Side-chain changes in a minibinder against a bacterial ASCH domain-containing protein

The target was a bacterial ASCH domain-containing protein with the sequence: MTKTAEWYQGKAGRAEHLVYLNKEAKELEKLIQGDKTMIIRGAAGRKSPLGGRAKINDLVYFVETGGDLTITHRGIIANVIESEKMTKEESIDFVKRYEKELNLSKKQVDRWAGKKYLAVYEIAELEEITPFQYNREKNMDDWVITDDINKIKL

The starting binder was: SLDELLKEIERFFSSFYILFKNAKSIEELKEYAKQYLEAKESMESYVHDYFKSYGSNPAFSIFQEEYNDYKDDVEELYEDLLEEFEQ

Co-folded model of the target and the binder:
Amino acid sequence: MTKTAEWYQGKAGRAEHLVYLNKEAKELEKLIQGDKTMIIRGAAGRKSPLGGRAKINDLVYFVETGGDLTITHRGIIANVIESEKMTKEESIDFVKRYEKELNLSKKQVDRWAGKKYLAVYEIAELEEITPFQYNREKNMDDWVITDDINKIKL
Amino acid sequence: SLDELLKEIERFFSSFYILFKNAKSIEELKEYAKQYLEAKESMESYVHDYFKSYGSNPAFSIFQEEYNDYKDDVEELYEDLLEEFEQ
Repeated sequence: MTKTAEWYQGKAGRAEHLVYLNKEAKELEKLIQGDKTMIIRGAAGRKSPLGGRAKINDLVYFVETGGDLTITHRGIIANVIESEKMTKEESIDFVKRYEKELNLSKKQVDRWAGKKYLAVYEIAELEEITPFQYNREKNMDDWVITDDINKIKL
Repeated sequence: SLDELLKEIERFFSSFYILFKNAKSIEELKEYAKQYLEAKESMESYVHDYFKSYGSNPAFSIFQEEYNDYKDDVEELYEDLLEEFEQ
């Protein structure tokens, strides 16, 4: 069996995540090609995903911005590095430290460098899955945490 | 239009940013946070209807990033102020 969603079985105690990747910056393409191995989030502290809510071995499903909400790939979180509260200079240095793994566009660097709280998440075991569509409803978040991805499928 | 919607969310979050900064006690801050969450839910419902009519398009991506940046700034301020009041 290669890598289809039909073999997937949820595990108790493991959170599942739906995460937007920027299509214009080619984030998903970079992950697929191995030119990017980390994603970054920051700011609001304790809402999502910061504050220990994303853990090693959690499943992550990717949806691209500007598309039709179709999910074609997933991976697992292989590492989590969350900062403490930072000065602007420390935040800039944090982004620079992981610049190779993050492979951010200039616009993305401008968005994240300077935030008081940042986290980077290493993605492993990226695989193509049987596509499904995200049921967004009213959710405006670009990182959604659930105990079961099937609850947010169309 | 998208420009008008972006201006509306900017005004929304800026208003609550100022309201939080002007809180004189932890009780007042928490009351403002309650008002914020209720108003934000209404704003999110409006945004949902707006983009549902236009489908998934590049304009939503721009909106989503700015919305979350404003939201994060306001909510980070709330947490900072909460810590200050609890000292």

All structures and binding changes described here were computed, and none was observed experimentally.

The first mutant combined E65->I, E79->R and D80->S in binder helix 3, and the predicted effect was negative. It could not be placed reliably on the target. E65 had formed a salt bridge with target R111, D80 had paired with target K85 and K116, and E79 had rested against target R46. Removing acids from this basic surface was probably unfavorable, and the starting design remained the current lead.

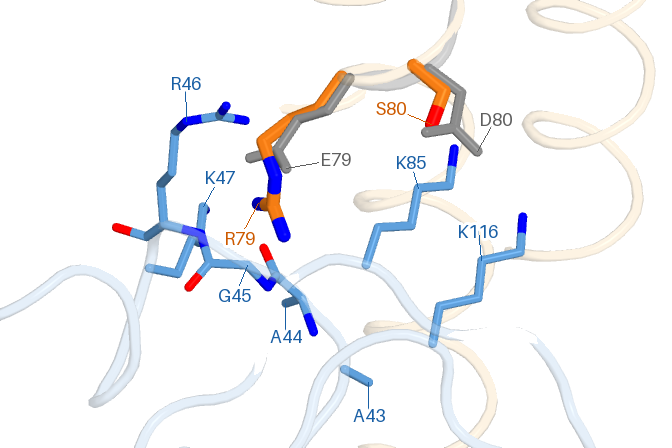
E79->R and D80->S, overlaid on the earlier pose near target R46, K85 and K116, with old side chains gray, new ones orange and target residues blue. The close-ups each come from a single predicted structure, whose polar contacts are dashed; the text follows the consensus of the predictions, so the two can differ.

Y67->W with D72->L, also in helix 3, had a positive predicted effect. W67 lay against target M140, as the tyrosine had. D72 had touched target A44, whereas L72 spread across target G42, A43, A44 and W112, a largely nonpolar patch that plausibly suited leucine better. This mutant became the current lead.

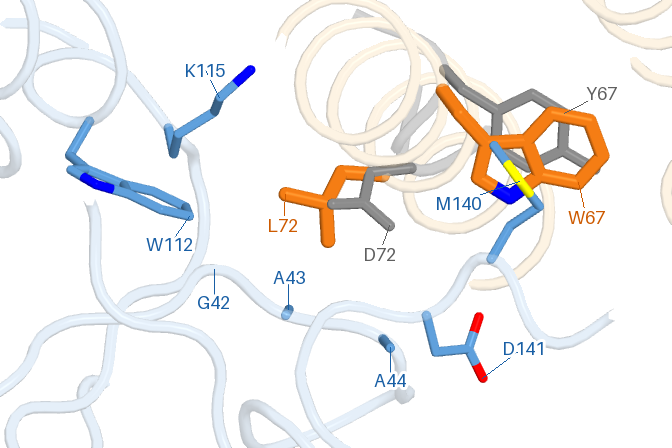
D72->L and Y67->W with target G42, A43, A44, W112 and M140.

For H48->F in helix 2, paired with the reversion W67->Y, the predicted effect was negative. F48 still lay along target E137 and K138 but lacked the histidine's hydrogen bond to the E137 backbone. Y67 kept contact with target M140. The contributions could not be separated, and neither change was kept.

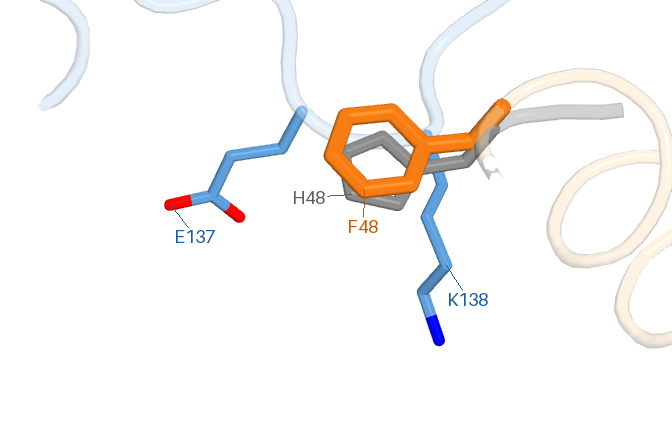
H48->F beside target E137 and K138.

K40->E with D80->E was predicted to affect binding negatively. Binder position 40 had no lasting target contact in either form. D80 had bridged target K85 and K116, while E80 paired only with K116, suggesting that the shorter acid fitted these lysines better.

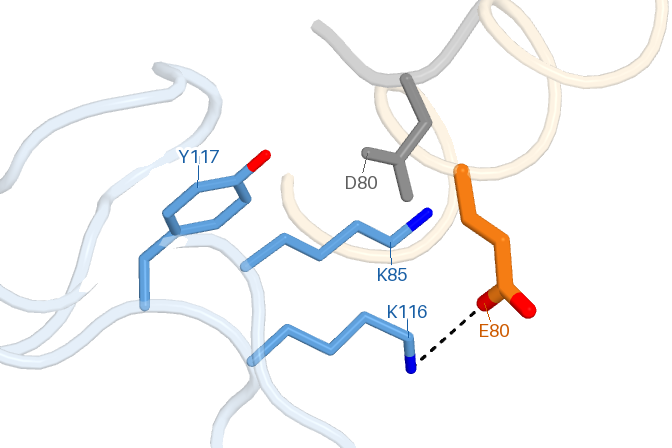
D80->E near target K85, K116 and Y117.

Combining H48->F with L72->D gave a negative predicted effect. F48 again lacked the hydrogen bond to target E137. D72 only grazed the target around G42 and A44, giving up the nonpolar packing that leucine had provided.

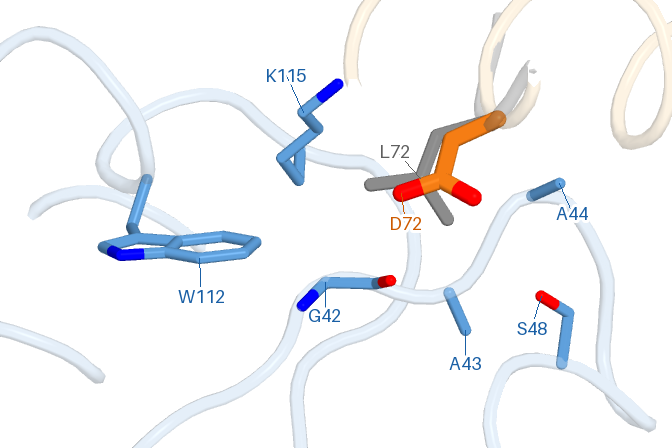
L72->D near target G42, A43, A44 and W112.

E76->K with E83->G, both in helix 3, had a strongly negative predicted effect and left no dependable model of the complex. Both glutamates had made only marginal contact, E76 near target K115 and K116, and E83 near target Y117. A lysine there may have been repelled, and glycine may have destabilized the helix.

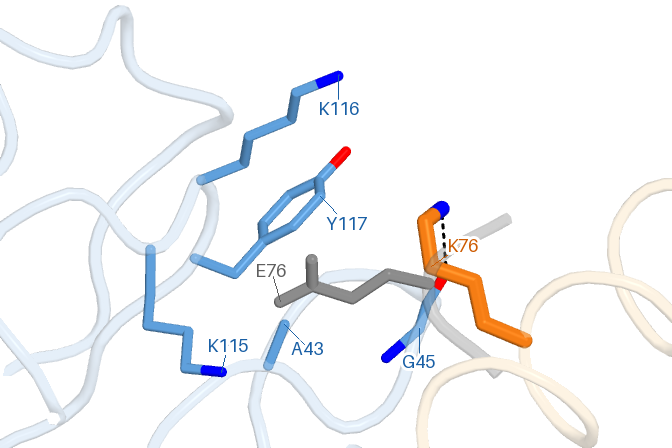
E76->K near target K115, K116 and Y117.

The predicted effect of Y36->V with E76->Q was negative. In helix 2, valine lost the tyrosine's contact with target W7. Q76 formed hydrogen bonds to the backbone of target K47 and S48, but the binder shifted and L72 came away from target G42 and A44. The new bonds apparently did not offset these losses.

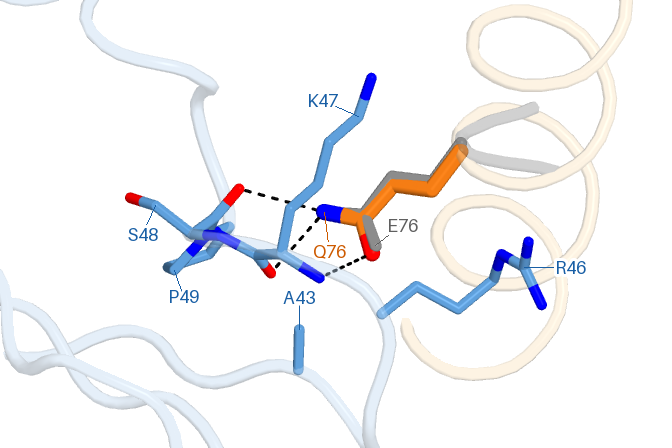
E76->Q near target R46, K47 and S48, with the old binder overlaid on the new pose.

A mutant carrying Y36->L, E44->R and E76->A also had a negative predicted effect. In helix 2, R44 stayed against target M140 and turned a like-charge approach to target D141 into a salt bridge, while A76 touched target G45. However, position 36 again lost target W7, and L72 again lost target G42 and A44, which may have outweighed the better charge pairing.

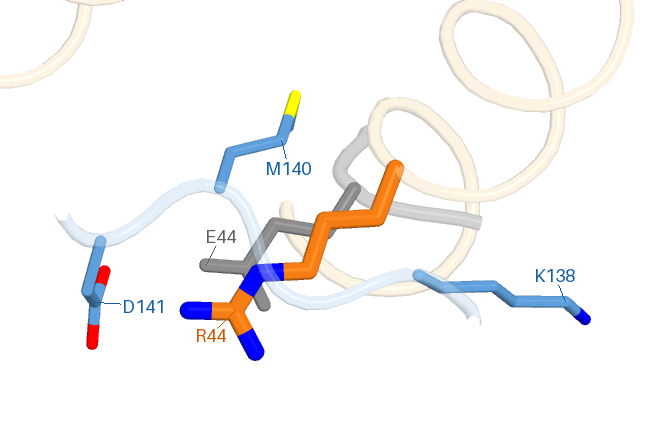
E44->R beside target K138, M140 and D141.

With E44->T and S61->H, the effect on predicted binding was negative. T44 escaped the nearby charge of target D141 but exchanged contact with target M140 for K138. In helix 3, H61 still touched target T65 but lacked the serine's hydrogen bond to the target G66 backbone. Either change could have been responsible.

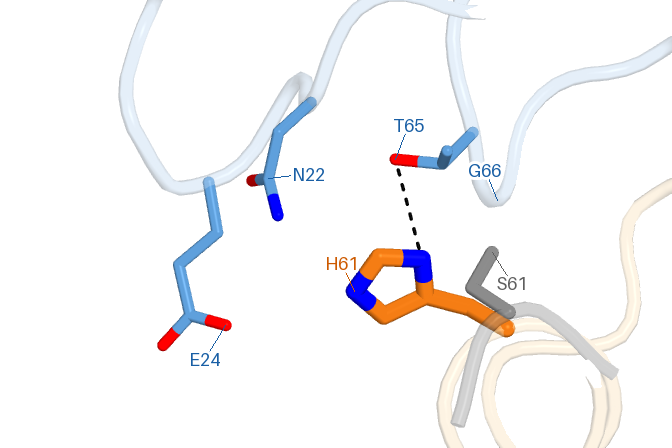
S61->H near target T65 and G66.

Q64->R with L72->K produced a large negative predicted effect, with no trustworthy placement of the binder. Q64 had rested on target Y20 and hydrogen-bonded to the target D141 backbone, an arrangement that the longer arginine might not reproduce. Lysine at 72 would have brought charge to the patch beside target W112.

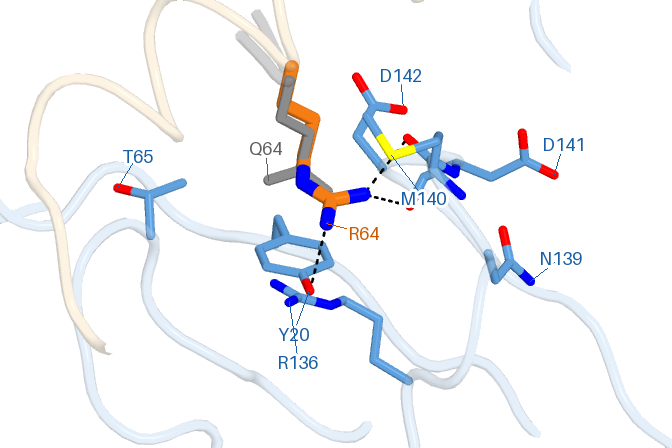
Q64->R among target Y20, M140, D141 and D142.

For E41->V, S45->P and L72->H together, the predicted effect was strongly negative, and the binding position was again uncertain. E41 had made no stable contact, but S45 had touched target K138. Proline may have distorted helix 2, and histidine was a more polar partner than leucine for target G42, A43, A44 and W112.

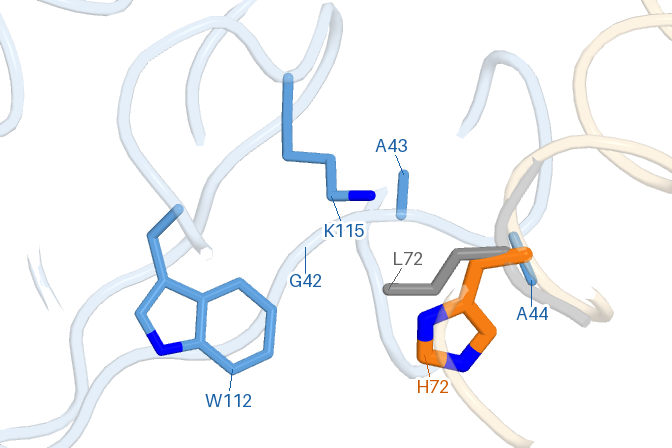
L72->H near target G42, A43, A44 and W112.

I9->V with L72->D had a negative predicted effect. Position 9, in helix 1, stayed out of the interface, while D72 merely brushed target G42 and A43. Because the accompanying change was conservative, this mutant gave the clearest indication that leucine's packing mattered. The current lead still carried only W67 and L72 as changes.

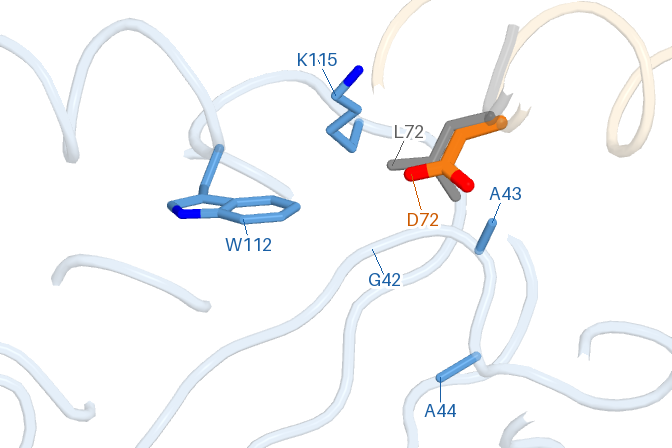
L72->D beside target G42, A43, A44 and W112.

H48->Y with N57->E affected predicted binding positively. Y48 lay along target E137 and K138 without the histidine's backbone hydrogen bond, so that bond was apparently dispensable. In helix 3, N57 had hardly reached target G66, whereas E57 rested on target G66 and G67 and formed a salt bridge with target R136. This bridge was a plausible, though not isolated, source of the gain. The mutant became the current lead.

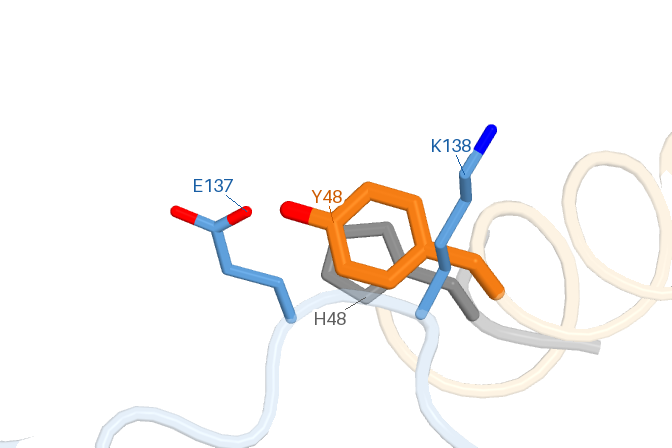
H48->Y beside target E137 and K138.

The predicted effect of E41->A, E57->S and E65->R was markedly negative. Position 41 remained out of contact. S57 hydrogen-bonded to the target G67 backbone but lost the bridge to target R136. R65 gave up the glutamate's salt bridges with target K107 and R111 and only skimmed target N22. The lost charge pairs probably accounted for much of the decline.

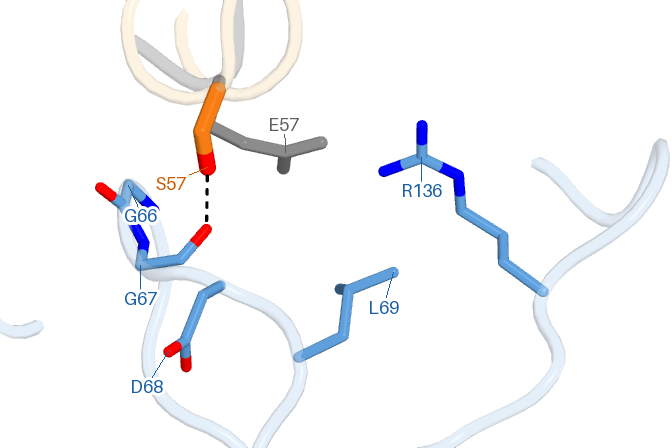
E57->S near target G66, G67 and R136.

Y48->W, E79->P and E83->Y together had a large negative predicted effect. W48 kept the contacts with target E137 and K138. P79 and Y83 settled against target Y117 and R46, respectively, where the glutamates had been peripheral, while binder L37 and E75 lost target W7. The contacts did not readily explain so large a decline, although proline may have disrupted helix 3.

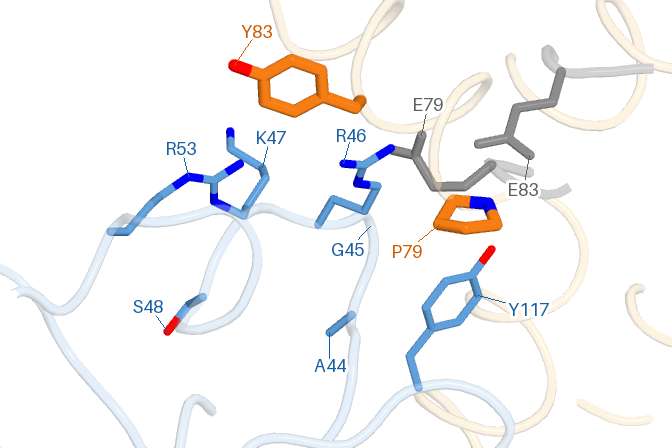
E79->P and E83->Y near target R46, K47 and Y117.

For D3->E, F51->L and E66->L, the predicted effect was positive. Binder positions 3 and 66 had no persistent target contact before or after. In helix 2, L51 reached target M140, which F51 had not, and binder E44 gained a hydrogen bond to the M140 backbone. A closer fit around this methionine may have helped, although no change was tested alone. All three entered the current lead.

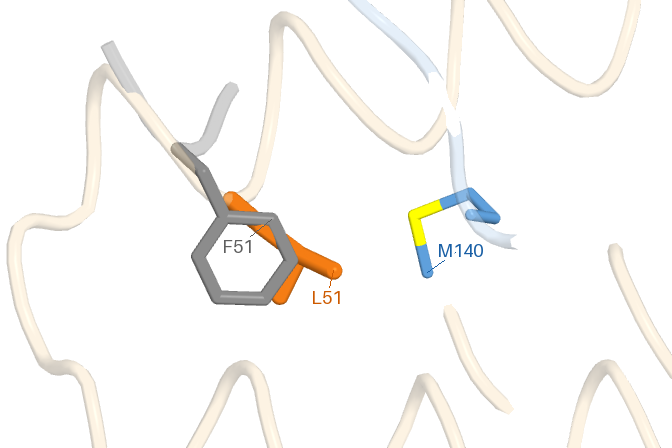
F51->L beside target M140.

E8->A with E86->Q was essentially neutral in its predicted effect. Binder position 8 lay away from the target. Q86, at the end of helix 3, lost the glutamate's salt bridge with target R46, suggesting that this peripheral pair contributed little. Neither change was retained.

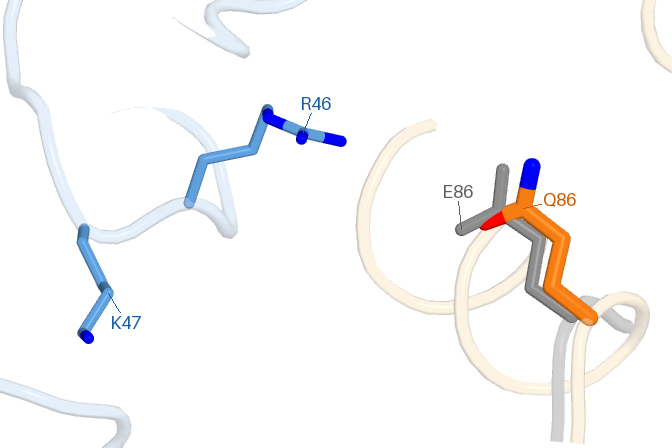
E86->Q near target R46 and K47.

The best design carried D3->E, H48->Y, F51->L, N57->E, E66->L, Y67->W and D72->L. Its predicted binding was far better than that of the starting binder, and its interface was modelled with confidence. Its sequence was: SLEELLKEIERFFSSFYILFKNAKSIEELKEYAKQYLEAKESMESYVYDYLKSYGSEPAFSIFQELWNDYKLDVEELYEDLLEEFEQ

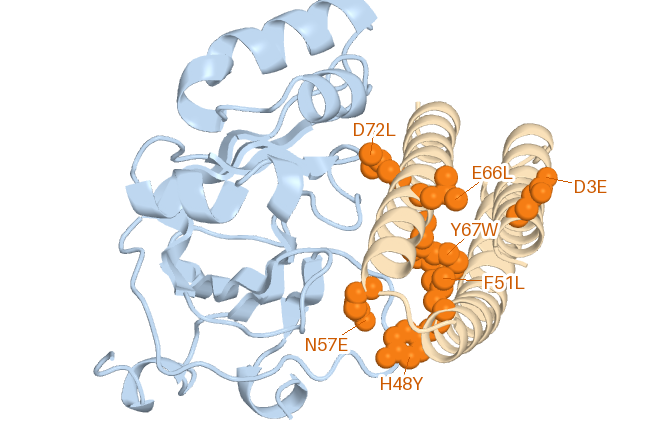
The final complex, with the target pale blue, the binder pale orange and side chains differing from the start as orange spheres.

Overall, the predictions favored a binder that enclosed target M140 with nonpolar and aromatic side chains, here V47, Y48, L51, F60 and W67. Binder E44, Q64 and N68 supplied hydrogen bonds to the backbone of that target loop. At binder position 72, beside target G42, leucine was preferred, and every mutant with a charged or polar replacement fared worse.

The predictions also favored acids along helix 3 facing the target's basic residues: binder E57 with R136, E65 and D69 with R111, D73 with K115, and D80 with K85 and K116. They weighed against positive charge at binder positions 64, 65, 76 and 79, proline or glycine within the contacting helices, and replacement of binder Y36 with smaller aliphatic residues. Because every mutant combined changes, these preferences remained inferences.